# A minibinder against a Nonomuraea phosphopantetheinyl transferase

The binder covered a stretch of β-sheet and adjoining loops on a phosphopantetheinyl transferase from Nonomuraea. This surface offered a serine-rich strand with backbone available for hydrogen bonds, a nonpolar patch of leucine and valine, and a loop bearing arginine and tryptophan. All structures and binding outcomes described here were computed, and none was measured.

Target sequence: MNRWGSAMVGFAGLSRPQELVGDMRLEEVYTAAERLRSGYGRTLQHWAGRLAGKYAVLRLLGVSATAEHLGQAEVLPRPTANCAKTAVCHTGHPPAVRLAGALRAAAGPGQQIRLSLSHTDGKVLAVAVASARLPEDEDEA

Starting binder: MDKAEFDEDGNLIIIVEEGKVVLKHTFYKEMLTIFSGAEDPAKELREFIENVIELAREVLRSDQ

Predicted complex (target, then binder):
Amino acid sequence: MNRWGSAMVGFAGLSRPQELVGDMRLEEVYTAAERLRSGYGRTLQHWAGRLAGKYAVLRLLGVSATAEHLGQAEVLPRPTANCAKTAVCHTGHPPAVRLAGALRAAAGPGQQIRLSLSHTDGKVLAVAVASARLPEDEDEA
Amino acid sequence: MDKAEFDEDGNLIIIVEEGKVVLKHTFYKEMLTIFSGAEDPAKELREFIENVIELAREVLRSDQ
């Protein structure tokens, strides 16, 4: 496991989410929840953002970028325990990572993955770091 | 001058010639301790900062 992972995904000039994943199956790369939430957007920004997050997480974990592995890193927004606890969220709800299968095994039970995304009109940047589990993360269950 | 700094809310602010990028919730101040476990924390942090500066330049370029 590395100390951080990063990725960039371009979506400018693309019209369908399948174009982001090439020959991979869209349903293998994205969970049903990810596809539902991404489909509400007017652009491919949400699709590209989740994909950039997936790549950043795989690079953090040192796991190869197959469709199966990308689908095992679910990226959805949710409030942190700290954000909920203070009743003040200055930056909105950050993306959260849920790991399954081989990725969950690679991370181990004592690690939390934190993810940050930023975008322009046509590109998304993602950075992922691993840290020890914090008390506020336990409250999320 | 190119730089990357954390603000008081834990966001990473990246300023380069091409503009500014903000990575929200990337690193709370307490999370910077992940580099303290490295064999050379200053080197690890420098490499991270250089990487995010380079990525910010690439994101901010309109045509390549």
């Amino acid at each position: 496991m590395n100390r951080w992972g990063s990725a960039m995904v371009g979506f400018a000039g693309l019209s369908r989410p399948q174009e982001l994943v090439g020959d991979m199956r869209l349903e293998e790369v994205y969970t049903a929840a990810e596809r539902l939430r991404s489909g509400y957007g007017r652009t491919l920004q949400h699709w590209a953002g989740r994909l950039a997050g997936k790549y950043a997480v795989l690079r953090l974990l040192g796991v190869s970028a197959t469709a199966e592995h990308l689908g095992q890193a679910e990226v959805l927004p949710r409030p942190t325990a700290n954000c909920a606890k203070t009743a003040v969220c200055h930056t909105g709800h950050p993306p959260a990572v849920r790991l399954a299968g081989a990725l969950r095994a690679a991370a181990g039970p004592g690690q939390q993955i934190r993810l940050s995304l930023s975008h322009t009109d046509g590109k998304v940047l993602a950075v992922a770091v691993a840290s020890a589990r914090l008390p506020e993360d336990e409250d999320e269950a | 001058m190119d730089k990357a700094e954390f603000d008081e809310d834990g966001n990473l602010i990246i300023i380069v010639e091409e503009g500014k990028v903000v990575l929200k919730h990337t690193f709370y101040k307490e999370m910077l301790t992940i580099f303290s476990g490295a064999e050379d924390p200053a080197k690890e942090l420098r490499e991270f900062i250089e990487n995010v500066i380079e990525l910010a330049r690439e994101v901010l370029r309109s045509d390549q």

The 64-residue binder began with its third strand against target S116 to S118. Its first helix covered target V129, and its second ran from target R3 and W4 toward K123. Each mutant was made from, and compared with, the best design so far, called the incumbent.

## 1. E44D and R61E

The mutant carrying E44D and R61E ranked worse than the starting design. In the binder's second helix, E44 had rested against target R3, and R61 had made a backbone hydrogen bond with target K123. Aspartate shortened the first side chain and glutamate reversed the charge of the second. No reliable pose emerged, and either could have been responsible.

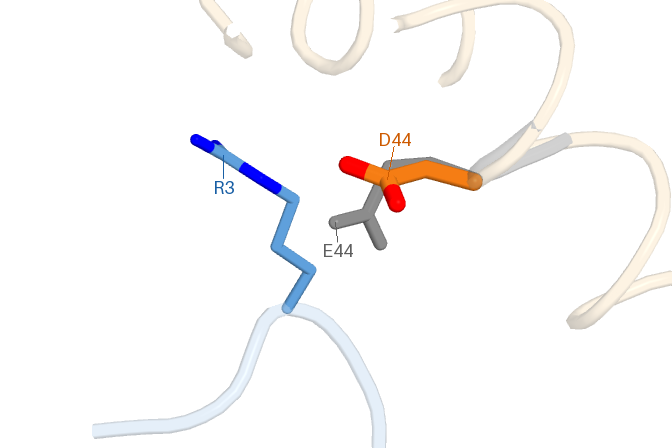
E44D beside target R3, with the mutant laid onto the earlier pose, the old side chain gray, the new one orange and the target blue. These views use one predicted model apiece and draw its polar contacts as dashes; only those that persist from model to model count as bonds in the text.

## 2. I34K and R61I

With I34K and R61I, computed binding went down. Binder I34, in the first helix, had lain against target V129, A130 and S131. Lysine may have been costly to bury there, although R61, near target K123, changed too, and the mutant could not be placed with confidence.

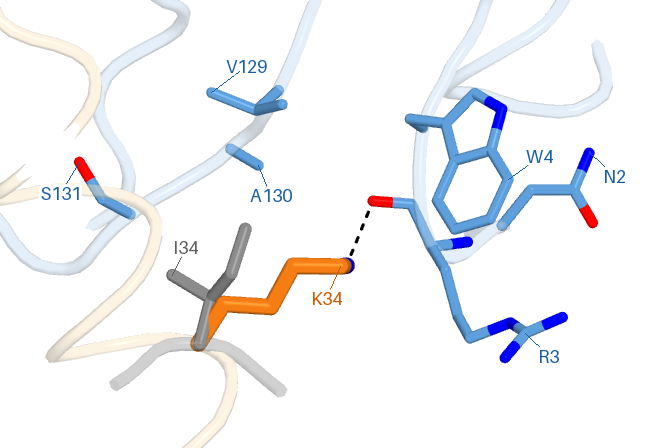
I34K with target R3, W4, V129, A130 and S131.

## 3. L23I and F35E

The pair L23I and F35E was predicted to be deleterious. Binder L23, on the third strand, had touched target S116 to S118 and L125, while F35 in the first helix met target W4. Isoleucine moved a branch toward the backbone, and glutamate put a charge in place of an aromatic ring. Either might have spoiled the fit, but the pose was uncertain.

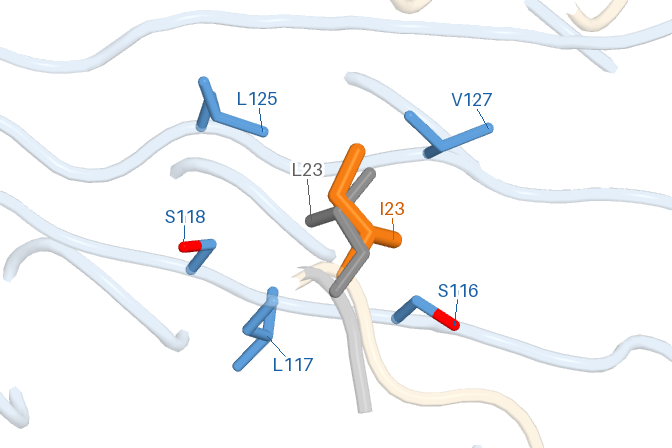
L23I with target S116, L117, S118, L125 and V127.

## 4. K24R and V52A

K24R with V52A made the design less likely to bind, by the model. Binder K24 had contacted target T91 and shared a backbone hydrogen bond with S116, and V52 in the second helix had grazed target V127. Arginine kept the charge, whereas alanine removed bulk that may have supported the helix. There was no dependable pose to check this against.

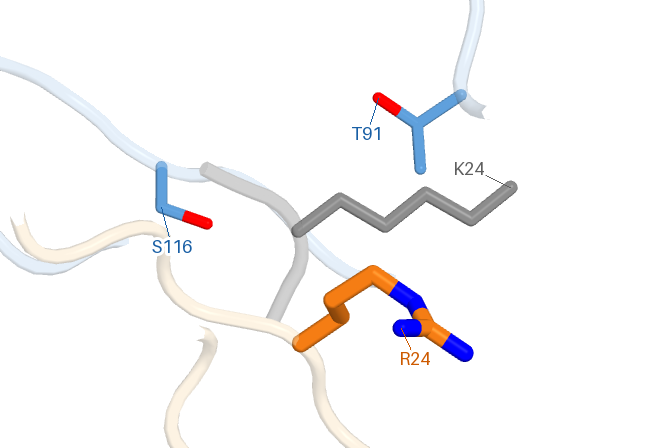
K24R laid onto the earlier pose, with target T91 and S116.

## 5. I34F and L60N

Computed binding fell with I34F and L60N. A large ring replaced the binder isoleucine over target V129 to S131, and a polar amide replaced a second-helix leucine that had only brushed target T120. Crowding or a less stable helix could explain the loss, though the model settled on no clear placement.

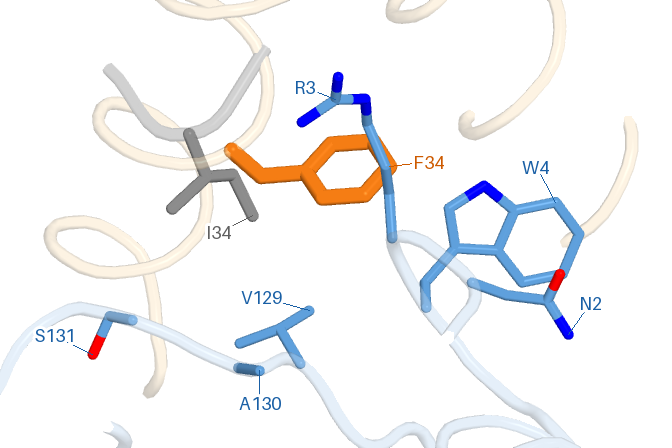
I34F laid onto the earlier pose, with target R3, W4 and V129 to S131.

## 6. I34V and N51P

The I34V and N51P mutant ranked worse. Valine trimmed the binder side chain facing target V129, and proline displaced an asparagine that had touched target W4 and hydrogen-bonded to S6. Proline tends to break helices, making it a plausible culprit, but it was not tested alone and the complex was poorly defined.

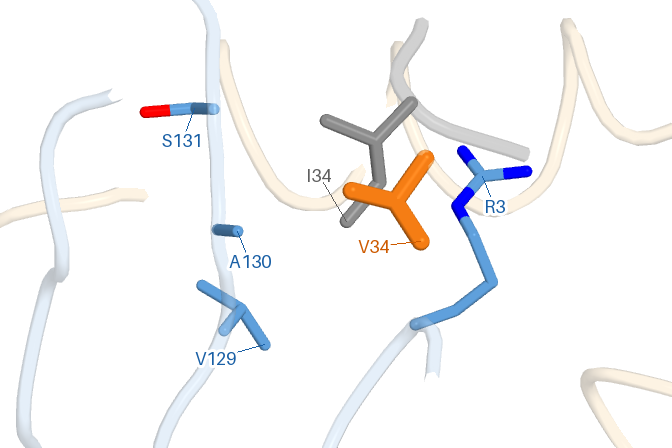
I34V with target R3, V129, A130 and S131.

## 7. L23S and F48M

Together, L23S and F48M were predicted to be deleterious, leaving the starting design as the incumbent. Serine removed most of the binder side chain that had reached target L125. Flexible methionine replaced a second-helix ring that had met target W4 and V127. Poorer nonpolar packing may be why no convincing pose was found.

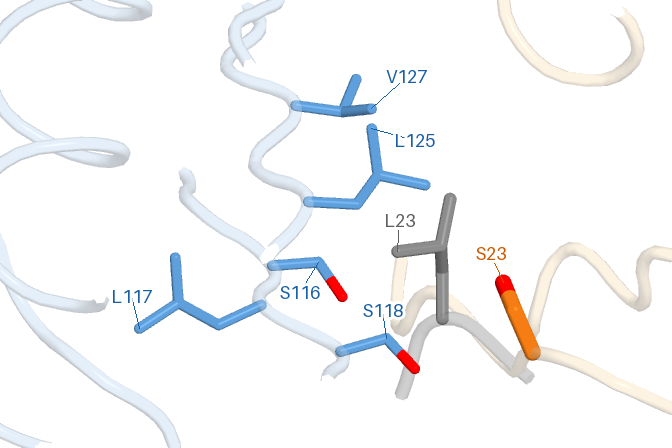
L23S laid onto the earlier pose, with target S116 to S118, L125 and V127.

## 8. D9E and D63N

With D9E and D63N, computed binding went up sharply, and this mutant became the incumbent. Binder loop position 9 had no lasting target contact before or after. At the end of the second helix, D63 had also been unengaged, but N63 lay against target T120 and hydrogen-bonded to it. An amide can donate hydrogen bonds where a carboxylate cannot, which may have helped, although neither replacement was isolated.

The pose also shifted. Binder L23 left target L125 and gained H119, while binder H25 gained contact and a hydrogen bond with target S116. Binder V22 and K24 lost their backbone bonds to target S118 and S116.

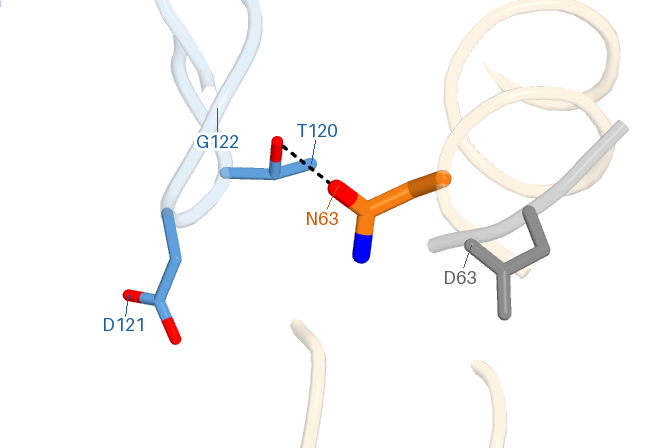
D63N with target T120, D121 and G122, the old binder laid onto the new pose.

## 9. T26D and E30S

T26D combined with E30S ranked far worse than the new incumbent. Binder T26 had made a backbone hydrogen bond with target S116, and E30 in the first helix had leaned on target L134. Aspartate suits strands less well than threonine and may have loosened the pairing, while serine may have been too short to reach L134. The mutant's placement remained unresolved.

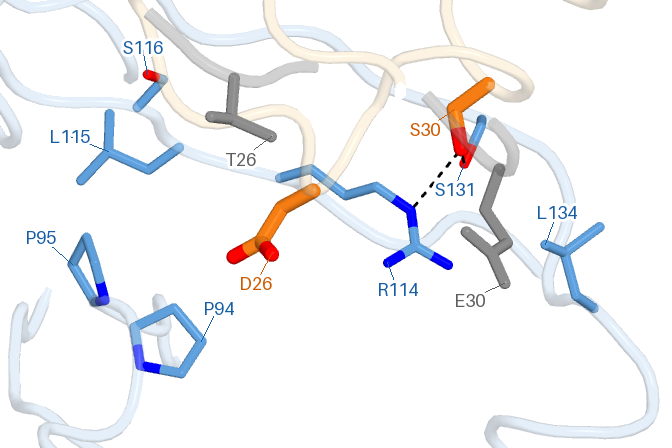
E30S and T26D with target R114, L115, S116, S131 and L134.

## 10. H25Q and T33S

By the model, H25Q and T33S left the design much less likely to bind. Binder H25 had hydrogen-bonded to target S116 and S118 and touched L117 and L125, whereas T33 in the first helix only skimmed target S131 and A132. Glutamine can also hydrogen-bond but may have filled this partly nonpolar site poorly. Without a trustworthy pose, that remained an inference.

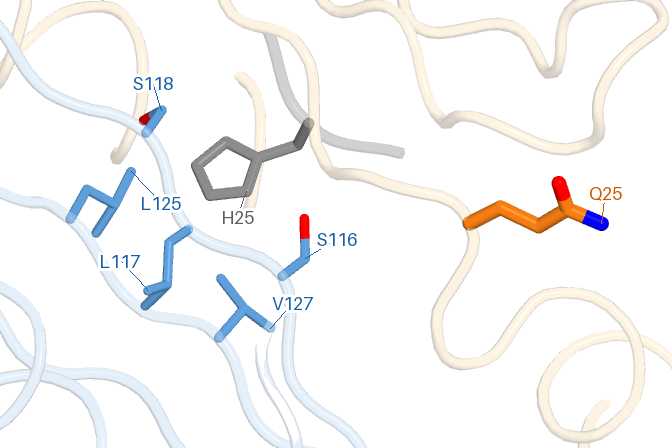
H25Q laid onto the earlier pose, with target S116 to S118, L125 and V127.

## 11. L23Y and M31R

The replacements L23Y and M31R were predicted to be strongly deleterious. Binder L23 had sat against target S118 to T120, and M31 in the first helix against target R114, L115 and V129. Tyrosine added bulk, and arginine would have brought a positive charge beside R114 and two nonpolar residues. Either could account for the lack of a credible pose.

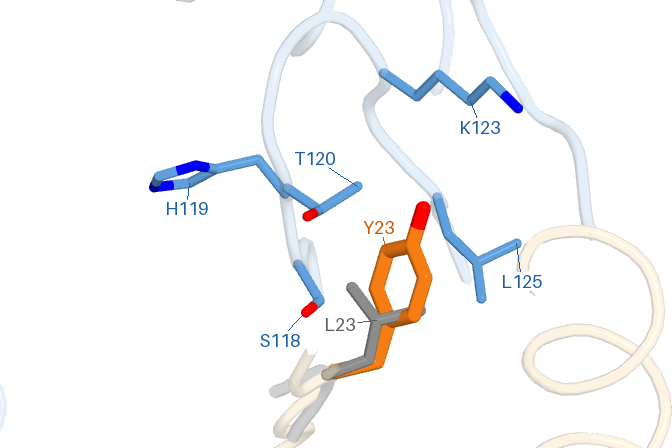
L23Y with target S118, H119, T120, K123 and L125.

## 12. F35V and E58L

Computed binding dropped steeply with F35V and E58L. Binder F35 had by then only a glancing contact with target R3, and E58 in the second helix lay against target M8, which leucine might have suited. These contacts did not explain the result, and the mutant had no well-defined pose.

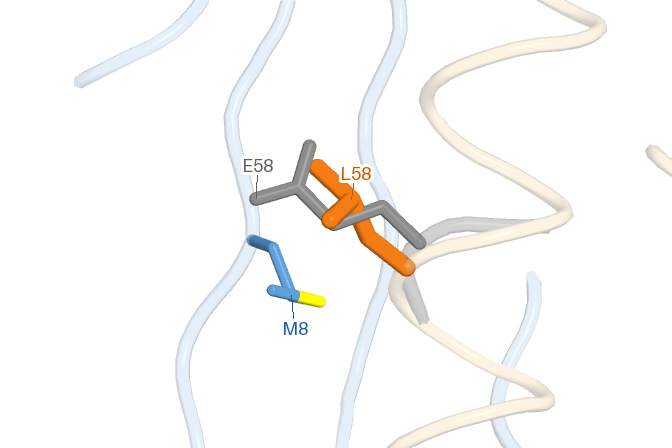
E58L with target M8.

## 13. H25M and N51M

The H25M and N51M mutant ranked better and took over as the incumbent. Binder M25 gave up histidine's hydrogen bonds but kept its contacts with target S116 to S118 and L125, and also reached V127. Binder M51 met target W4, as asparagine had. Set beside the glutamine mutant, this suggested that nonpolar reach mattered more than hydrogen bonding at position 25, though both mutants carried a second replacement.

Elsewhere, binder K24 and E30 gained backbone hydrogen bonds with target S118 and S131, and E30 came near the like charge of target E136. Binder L23 lost target H119, and binder I34 lost its backbone bond with target R3.

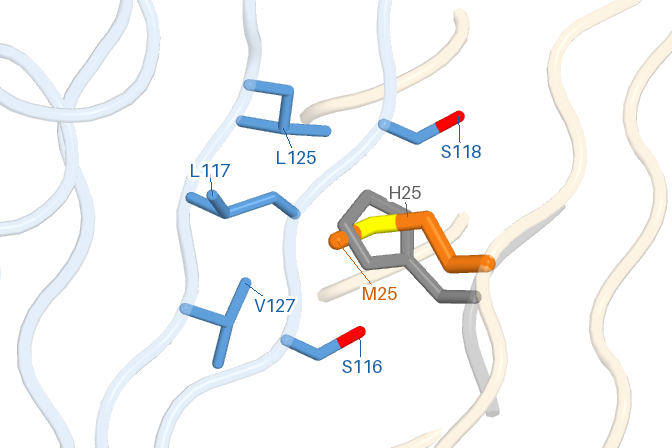
H25M with target S116, L117, S118, L125 and V127.

## 14. V21D and A56V

V21D with A56V was predicted to be neutral, and neither was kept. On the binder's third strand, aspartate lost valine's contact with target T120. In the second helix, V56 settled against target L125, which alanine had scarcely reached. Binder M25 and L55 also picked up target A126 and M8, respectively, so gains and losses may have cancelled.

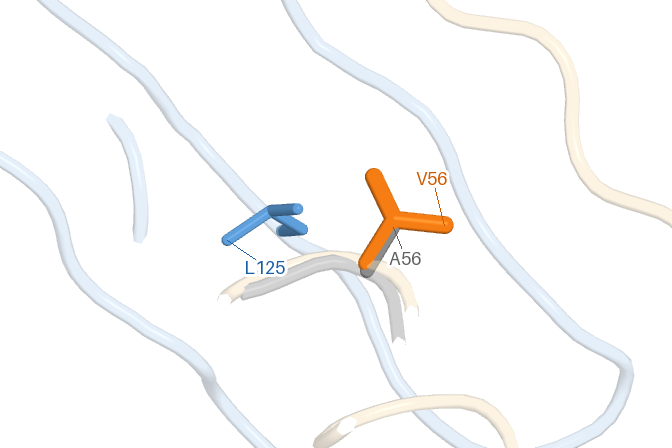
A56V with target L125.

## 15. E5I and K43E

The mutant with E5I and K43E ranked far worse. Neither binder E5 in the first strand nor K43 in the second helix had held a persistent target contact, yet the model could no longer place the binder reliably. The contacts offered no explanation, though the binder's own fold or charge balance may have suffered.

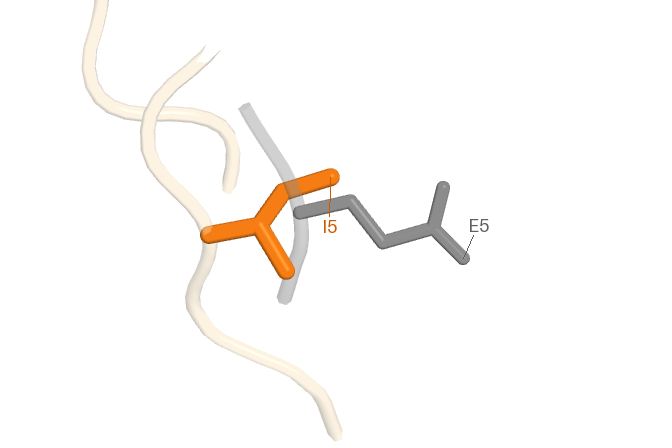
E5I, with no target residue close enough to be drawn.

## 16. M51I and L55M

M51I and L55M sent computed binding far down. In the binder's second helix, I51 still touched target W4, and M55 kept target L125 while adding S6. The losses appeared in the first helix, where binder E30 let go of target L134 and its backbone bond with S131. The altered shapes, including a β-branched residue within a helix, may have changed how the helices sat.

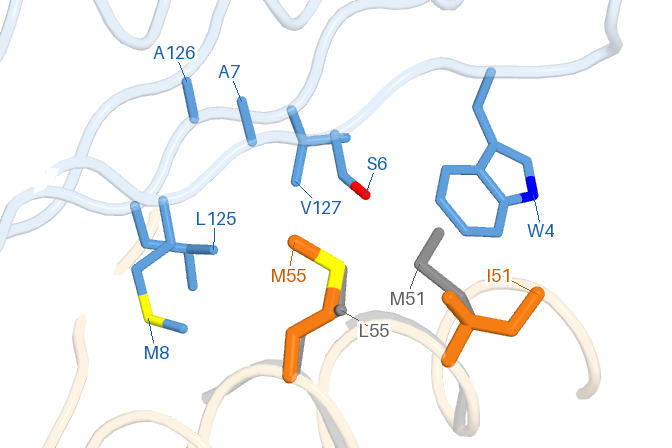
L55M and M51I with target W4, S6, M8, L125 and V127.

## 17. Y28S and S36E

Y28S and S36E, both in binder loops, were predicted to be beneficial and were carried forward. Y28 had touched target P94 and hydrogen-bonded to the backbone of T91. Serine kept neither contact, and position 36 had no stable target partner before or after. Binder L55 gained target M8, binder F48 lost target V129, and binder E30 was no longer close to target E136. Relief of that repulsion may have helped, but the contacts did not clearly explain the gain.

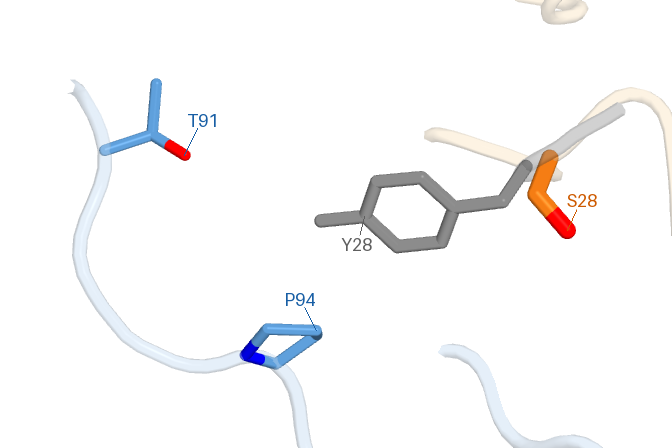
Y28S with target T91 and P94.

## The resulting design

The last mutant was the best overall, carrying D9E, H25M, Y28S, S36E, N51M and D63N. It ranked far better than the start, and its interface was predicted with confidence.

Final sequence: MDKAEFDEEGNLIIIVEEGKVVLKMTFSKEMLTIFEGAEDPAKELREFIEMVIELAREVLRSNQ

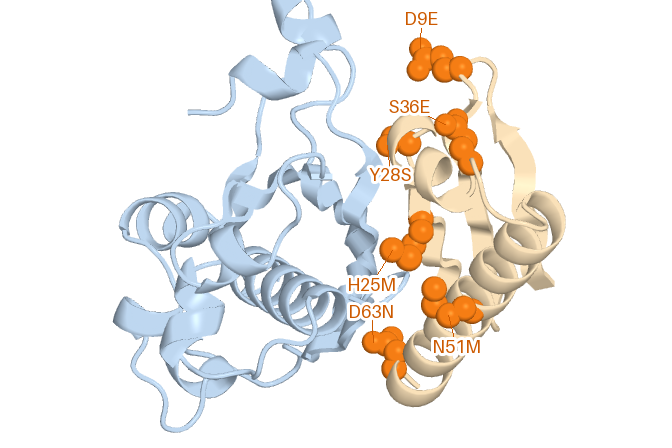
The whole final complex, with the target pale blue, the binder pale orange and side chains that differ from the start as orange spheres.

## What the predictions favored

The predictions favored a binder strand paired with the target's, through backbone hydrogen bonds from binder K24 and T26 to target S118 and S116. Between them, a long nonpolar side chain, M25, reached target L125 and V127, with binder L23 and F27 on either side.

The helices supplied further nonpolar cover: binder M31 and I34 over target V129, F48 and M51 against target W4, and L55 and V59 over target M8 and L125. Polar residues suited the rim, where binder E44 formed a salt bridge with target R3, and binder S62 and N63 hydrogen-bonded to target K123 and T120. Contact with target T91 and P94 appeared dispensable.

Because replacements came in pairs, the warnings remained tentative. The predictions disfavored mutants with charge at binder positions 31, 34 or 35, aspartate or glutamine at 26 or 25 respectively, proline in the second helix, or I51 combined with M55. Every mutant that altered binder L23 or I34 ranked worse, and even positions away from the interface were not reliably safe to change.